User: The target is the HPF/RaiA family ribosome-associated protein from Nocardioides.

Target sequence: MEIQINADKHVAVDDQLRDRVREELDSVLAHVEHTVTRVEVHFRDDSPVRAVGPHIRCLLEARPSGREPVTVEAIAATATEALVGARHKLEARLQHVFDRVGATRLRATIRGR

Starting nanobody, numbered sequentially: QVQLVESGGGLVQPGGSLRLSCAASGFTLKGYAVNWYRQVPGQGLEWVTSIYVDGDTNYADSVKGRFTVSRDNPKSTVSLQMNSLKPEDTGVYYCMARYRYYADLLHWGQGTQVTVSS

Predicted starting complex, target first:
């Protein structure tokens, strides 16, 4: 599985962030490792000019082989927090795509659905 | 005026070929991933293929090996070459362009009819 990281010039992507991206995505993709061949990660400083604090956007685009791409995003004060938020959304969306009959129904039953 | 317009549909015999075009006006497709969907009678939208900002491509299993998607960023167009067409490929084909940095910045075309029939 290939991970590609892009950012606008206002978001620094150092080795620590790259390692964190790999760690977060490995945790999600452990259940879909043979189906998702590539994930693109995009960081953007989305802070308005008059913003009270940083608004960092992290977008994740998963490319399941033979299936429609899954795109999610989150905004937070830091790149790491935005990454974690987007990873949670990606995990939920991928569980729907691959486990919608079995595991999704079991999880809904456990939570009272 | 921001528009995404499909063209190139028509009636073709089984085994034939068609080339669809998806053209942007009022904006450039540079920076957009472009997706093709089709509306098959009696079913919802079916994803067909995607071409990403980096030029990577992905195909539904039902069209893999028969369809080829390509992009020409200077002309703001994406093309879908459809070969070895089958009656099952009949439907209205839509393109959708989604911006690289925002999941909800997207444009849909209005569709072009493809009919594969004897």
């Amino acid at each position: 599985m290939e991970i590609q990281i892009n950012a606008d010039k206002h978001v620094a992507v150092d080795d620590q962030l790259r390692d964190r991206v790999r760690e977060e995505l490995d945790s999600v993709l452990a259940h879909v490792e043979h189906t998702v061949t590539r994930v693109e990660v995009h960081f953007r400083d989305d802070s308005p000019v008059r913003a009270v604090g940083p608004h960092i956007r992290c977008l994740l685009e998963a490319r399941p082989s033979g299936r429609e791409p899954v795109t999610v995003e989150a905004i937070a004060a830091t790149a790491t927090e935005a990454l974690v938020g987007a990873r949670h959304k990606l995990e939920a969306r991928l569980q729907h795509v691959f486990d919608r009959v079995g595991a999704t129904r079991l999880r809904a039953t456990i939570r009272g659905r | 005026q921001v528009q995404l317009v499909e063209s190139g549909g028509g009636l073709v015999q089984p085994g034939g070929s068609l080339r669809l075009s998806c053209a942007a006006s009022g904006f450039t497709l540079k920076g957009y991933a472009v997706n093709w969907y089709r509306q098959v009678p009696g079913q919802g939208l079916e994803w067909v293929t995607s071409i990403y900002v980096d030029g990577d491509t992905n195909y539904a299993d039902s069209v893999k090996g028969r369809f080829t998607v390509s992009r020409d960023n200077p002309k703001s167009t994406v093309s879908l070459q459809m070969n070895s067409l089958k009656p099952e490929d009949t439907g209205v084909y839509y393109c959708m362009a989604r911006y690289r940095y925002y999941a909800d910045l997207l444009h849909w075309g209005q569709g072009t009819q493809v009919t594969v029939s004897s």

Expert: All structures and binding effects here are model predictions, so experiments might show something different.

User: Would N58D+Y101R make the binder better?

Expert: Probably not; it looks far worse. The binder's Asn58, in CDR2, hydrogen-bonds to the target backbone at Pro64, Gly66 and Arg67, while Tyr101, in CDR3, rests against the target's His42 and Arg44. The mutant has no reliable pose. Aspartate cannot donate hydrogen bonds as asparagine does, and arginine may repel Arg44, but either substitution could be responsible.

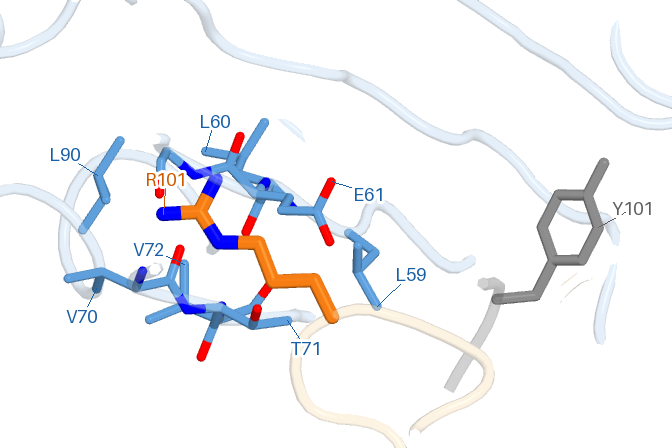
Y101R overlaid on the earlier pose near target Leu59, Glu61 and Thr71, with the old side chain gray, the new one orange and target residues blue. Each close-up shows one of several predicted models, with close polar atoms joined by dashes; a bond that most other predictions lack is treated as absent in the text.

User: Y52L: good idea or bad idea for binding?

Expert: Bad idea; predicted binding drops sharply. Tyr52 in CDR2 lies against the target's Glu61, Arg63 and Pro69, and with leucine no dependable complex emerges. A broad aromatic face probably covers that patch better than a short, branched side chain.

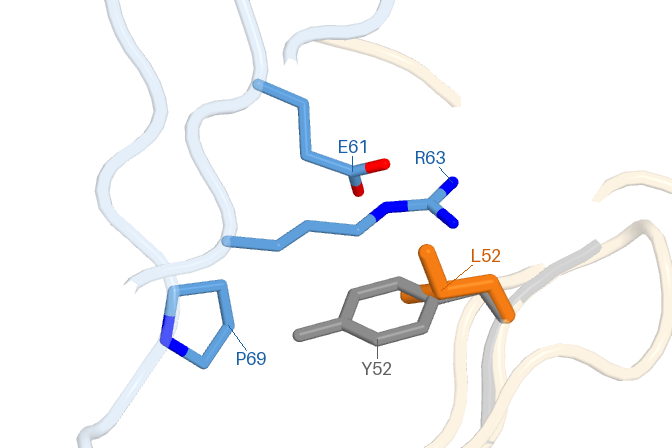
Y52L overlaid on the earlier pose beside target Glu61, Arg63 and Pro69.

User: Does R98K+D104Y cost us anything in binding to the target?

Expert: Yes, much of the predicted binding is lost. In CDR3, Arg98 touches the target's Thr71, and Asp104 sits near the like-charged Glu73. Removing that repulsion sounds helpful, yet the mutant's placement is uncertain, and the two effects cannot be separated.

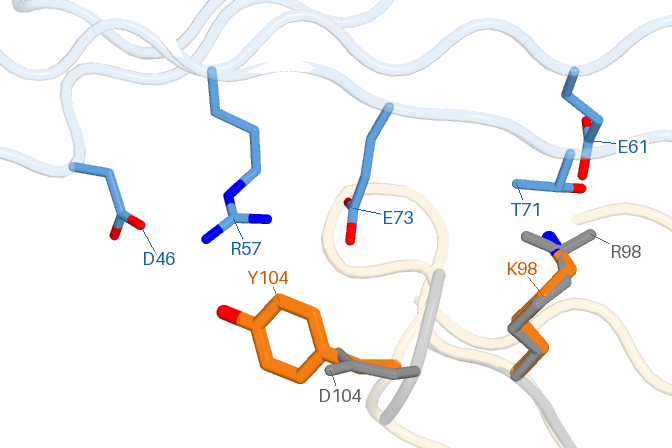
R98K+D104Y overlaid on the earlier pose near target Arg57, Thr71 and Glu73.

User: I'm worried R100E might wreck binding. Should I be?

Expert: No, it should enhance it. Arg100 in CDR3 only grazes the target's Asn6, Glu40, His42 and Leu59, whereas glutamate settles against His42. The shorter side chain may fit better in this version of the loop. This mutant becomes the baseline.

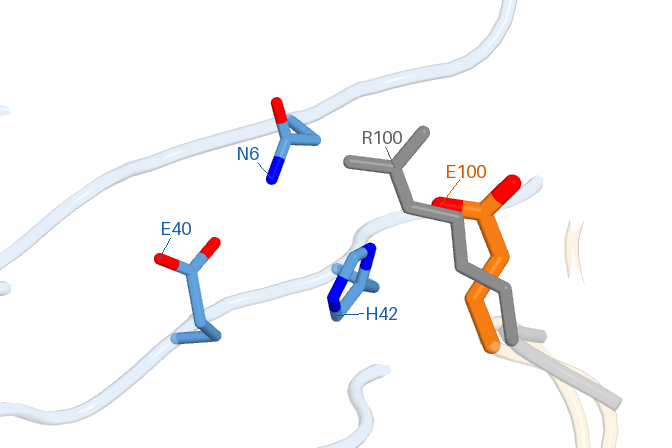
R100E beside target Asn6, Glu40 and His42.

User: Does A103Y favour binding or disfavour it?

Expert: It strongly disfavours it, by prediction. Ala103 in CDR3 sits against the target's Glu73 and hydrogen-bonds to it through its own backbone. With tyrosine there is no trustworthy pose, so perhaps the loop as it stands cannot accommodate the ring.

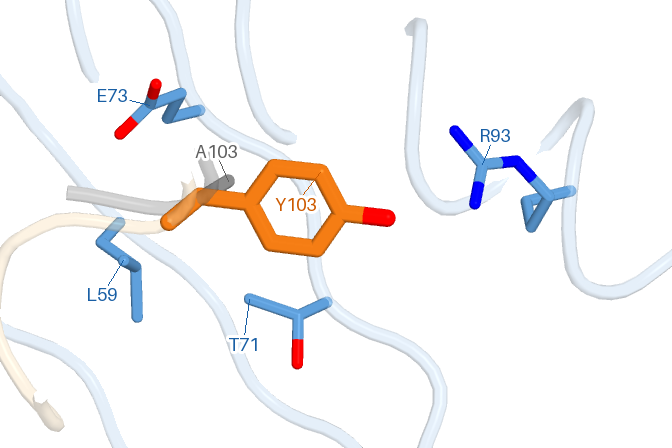
A103Y near target Leu59, Thr71 and Glu73.

User: True or false: A33R+L106F makes the nanobody a weaker binder.

Expert: False; its predicted binding barely shifts. Ala33 in CDR1 hardly reaches the target's Glu61, while arginine forms a salt bridge with it, leans on Pro69 and hydrogen-bonds to Thr71. The binder's framework Tyr37 also gains packing on the target's Glu68. Neither residue at CDR3 position 106 makes lasting contact. The added contacts don't explain the flat result, and the baseline stays.

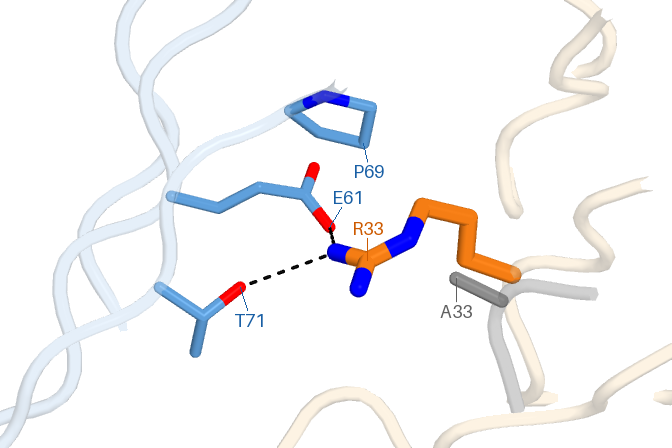
A33R beside target Glu61, Pro69 and Thr71.

User: Would S50T make the binder better?

Expert: Probably, yes. Ser50 in CDR2 only brushes the target's Pro69, and threonine packs against it. The extra methyl group likely fills a small gap beside the nonpolar ring. S50T joins R100E in the baseline.

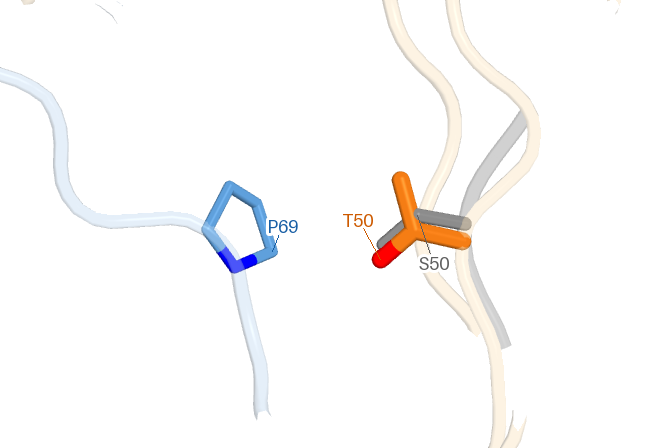
S50T beside target Pro69.

User: A33R+A103Y: good idea or bad idea?

Expert: Bad idea; modelled binding drops. Arg33 again engages the target's Glu61, Pro69 and Thr71. Tyr103 lies on Thr71 and Glu73, giving up alanine's backbone hydrogen bond.

The rest of CDR3 adjusts. Arg98 leaves the target's Thr71, Tyr102 loses its hydrogen bond to the target's Arg44, and Tyr101 trades packing on Arg44 for a backbone hydrogen bond. The binder's Glu100 also ends up near the target's Glu40, a repulsion that may contribute to the decline.

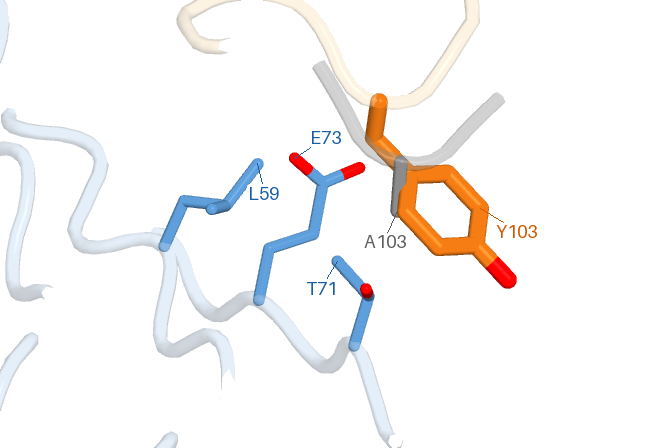
A103Y beside target Leu59, Thr71 and Glu73.

User: Does E100R+A103Y cost us anything in binding?

Expert: No, it is predicted to gain binding. Tyr103 again covers the target's Thr71 and Glu73. Where Glu100 rested on the target's His42, the restored Arg100 forms a salt bridge with Glu40, although it also nears the positive Arg38. The binder's Tyr101 makes the same trade at the target's Arg44, and Tyr102 loses its hydrogen bonds to Arg44 and Asp46.

A plausible reading is that Tyr103 shifts the loop so that position 100 faces Glu40, where a positive charge suits better than a negative one. The gain belongs to the pair, and the baseline is now the starting sequence with S50T+A103Y.

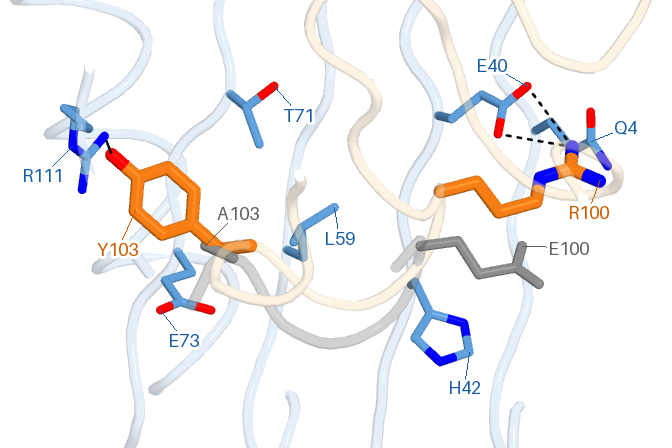
E100R+A103Y near target Glu40, His42, Thr71 and Glu73.

User: I'm worried D104E might wreck binding. Should I be?

Expert: Yes, somewhat; binding is predicted to worsen. The longer glutamate reaches the target's Arg44 for a salt bridge but, like aspartate, stays near the negative Glu73. Meanwhile the binder's Tyr103 loses its packing on Glu73, which may outweigh the new ion pair.

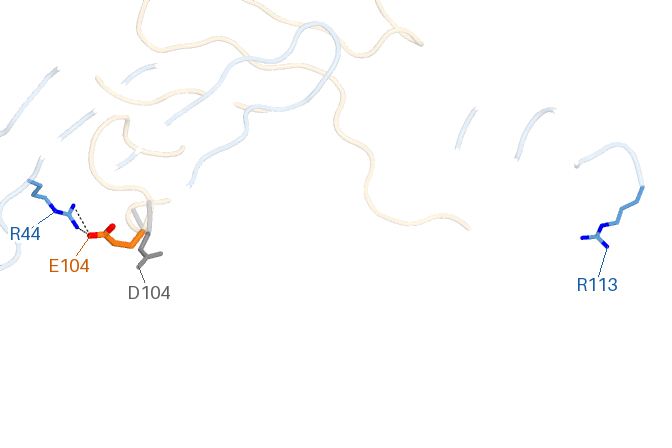
D104E with target Arg44 and Arg113.

User: Does N58R favour binding or disfavour it?

Expert: The prediction disfavours it heavily. The binder's Asn58 hydrogen-bonds to the target backbone at Pro64, Gly66 and Arg67, and touches Ser65. Arginine abandons those contacts, hydrogen-bonding instead to the target's Thr37 and the backbone of Arg63, against which it also packs. The compact amide seems to match this loop in a way the long, charged side chain cannot.

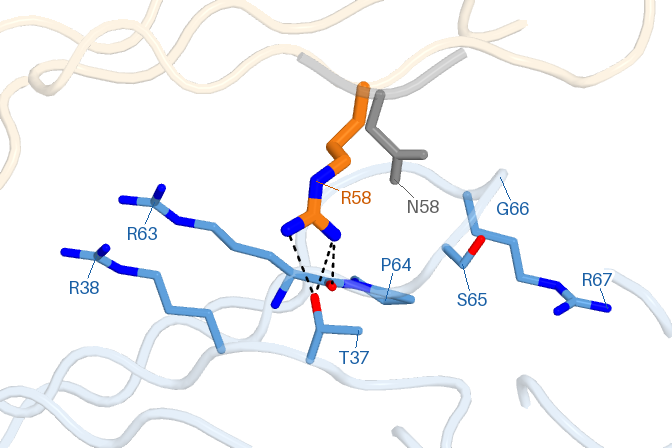
N58R near target Thr37 and the stretch from Arg63 to Arg67.

User: True or false: T50D makes it a weaker binder.

Expert: True, it is expected to become much weaker. Thr50 rests on the target's Pro69, and aspartate leaves the complex without a convincing pose. Putting a negative charge against proline, close to the target's Glu68, is probably costly.

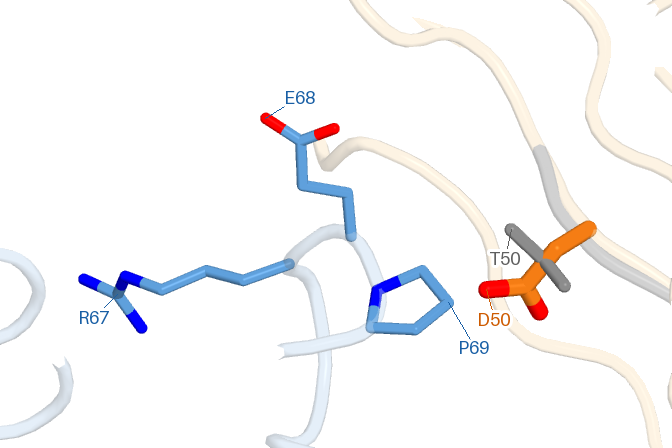
T50D overlaid on the earlier pose near target Arg67, Glu68 and Pro69.

User: Would R100G+Y101F make the binder better?

Expert: Probably not; it looks far worse. In the baseline, Arg100 pairs with the target's Glu40, while Tyr101 packs against Asn6 and His42 and bonds through its backbone to Arg44. The mutant cannot be placed reliably. Glycine removes the charge and may loosen the loop, and phenylalanine removes a hydroxyl, but their shares of the loss are unknown.

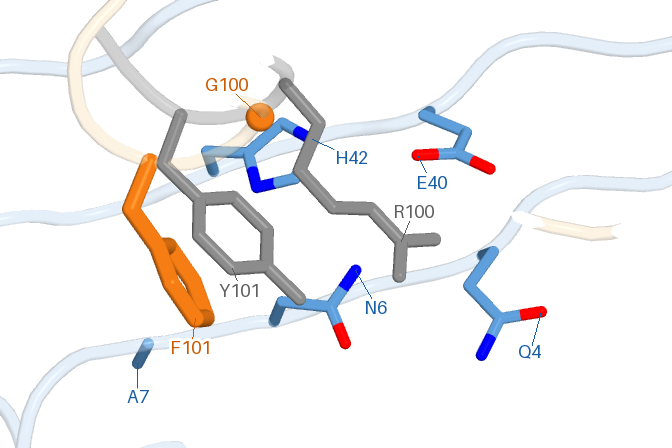
R100G+Y101F near target Asn6, Glu40 and His42.

User: Y101H: good idea or bad idea?

Expert: Bad idea; computed binding falls steeply. Histidine still touches the target's His42 and even hydrogen-bonds to it, but tyrosine's contact with Asn6 and backbone bond to Arg44 disappear. So does the salt bridge between the binder's Arg100 and the target's Glu40, suggesting that the larger ring helps position its neighbour.

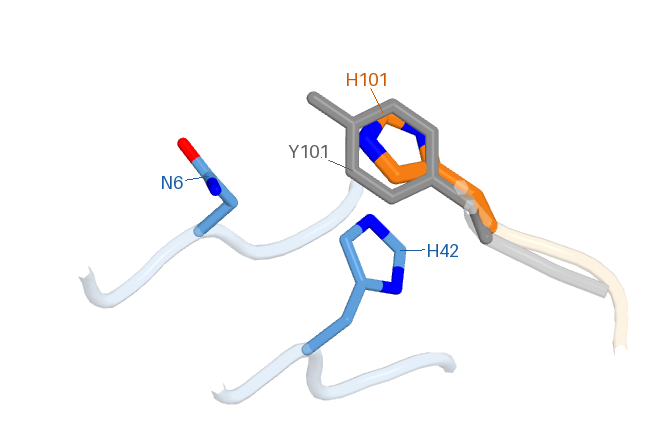
Y101H beside target Asn6 and His42.

User: Does Y101S cost us anything in binding?

Expert: Yes, the predicted loss is large. Serine keeps the contact with the target's His42 and the backbone bond to Arg44, and the binder's Arg100 now touches His42 too. Packing on the target's Asn6 is missing, as it is with histidine, so tyrosine's size and reach appear to matter.

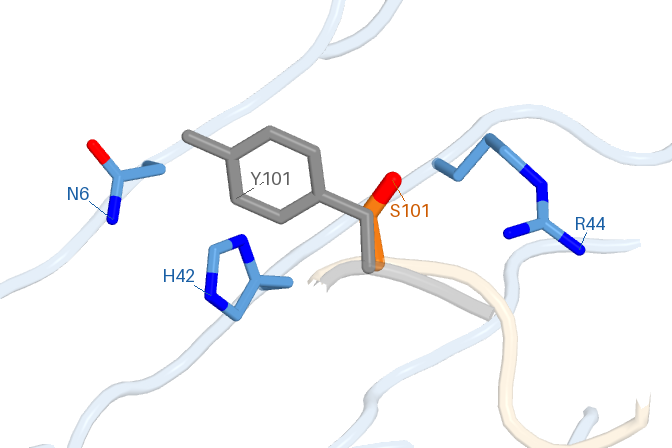
Y101S near target Asn6, His42 and Arg44.

User: I'm worried N58S+Y103P might wreck binding. Should I be?

Expert: Yes, it is predicted to worsen greatly. Serine barely reaches the target's Arg67 and loses asparagine's hydrogen bonds to that loop. Proline keeps tyrosine's contacts with the target's Thr71 and Glu73 and adds Leu59. The lost bonds are a likely cause, though proline could also strain CDR3.

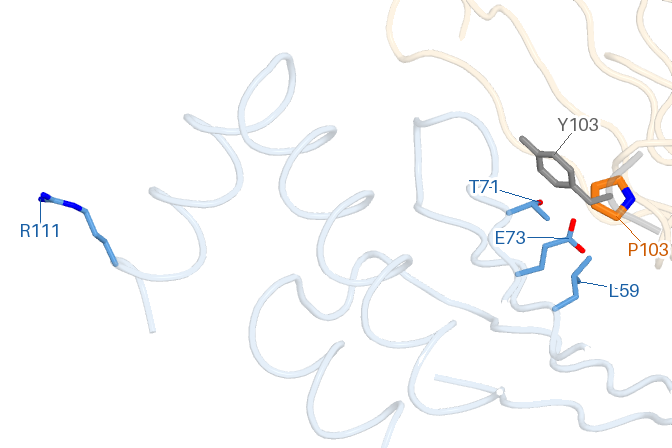
Y103P beside target Leu59, Thr71 and Glu73.

User: Which design comes out best overall?

Expert: The one carrying S50T+A103Y, with Arg100 restored. It is predicted to bind far better than the start, and its interface is modelled with confidence.

Final sequence: QVQLVESGGGLVQPGGSLRLSCAASGFTLKGYAVNWYRQVPGQGLEWVTTIYVDGDTNYADSVKGRFTVSRDNPKSTVSLQMNSLKPEDTGVYYCMARYRYYYDLLHWGQGTQVTVSS

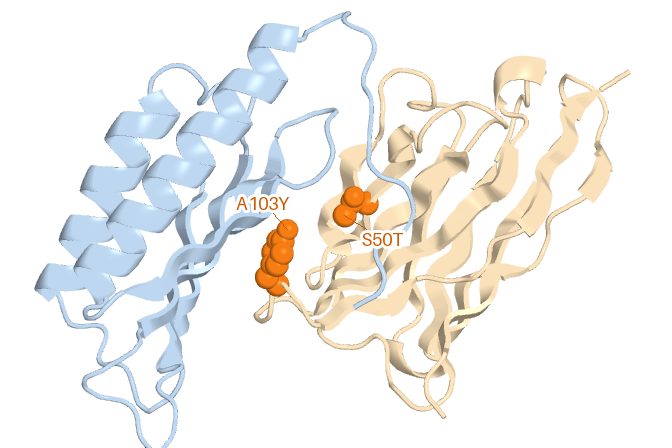
The whole final complex, with the target pale blue, the binder pale orange and side chains that differ from the start as orange spheres.

User: What does this target want from a binder?

Expert: Around the target's stretch from Glu61 to Pro69, the predictions favour a closely fitted CDR2: a small, uncharged threonine at 50, an aromatic tyrosine at 52, and asparagine at 58 to bond with the loop backbone. The binder's Asp54 and Asp56 pair with the target's Arg63, and Asp54 also with Arg38, while framework Tyr37 and Trp47 hold the loop around the target's Glu68. Those four positions are untested by substitution.

Across the target's strands, the predictions favour CDR3 tyrosines: Tyr101 on Asn6 and His42, the untested Tyr102 on Arg44, and Tyr103 on Thr71 and Glu73. Binder positions 100 and 103 are best chosen together, since glutamate at 100 does better alongside Ala103, while Tyr103 helps only in the design where Arg100 pairs with the target's Glu40.

They argue against a negative charge at binder position 50, leucine at 52, arginine at 58, smaller residues at 101 and a longer acid at 104. An added salt bridge is not enough in itself, especially if existing packing is lost with it.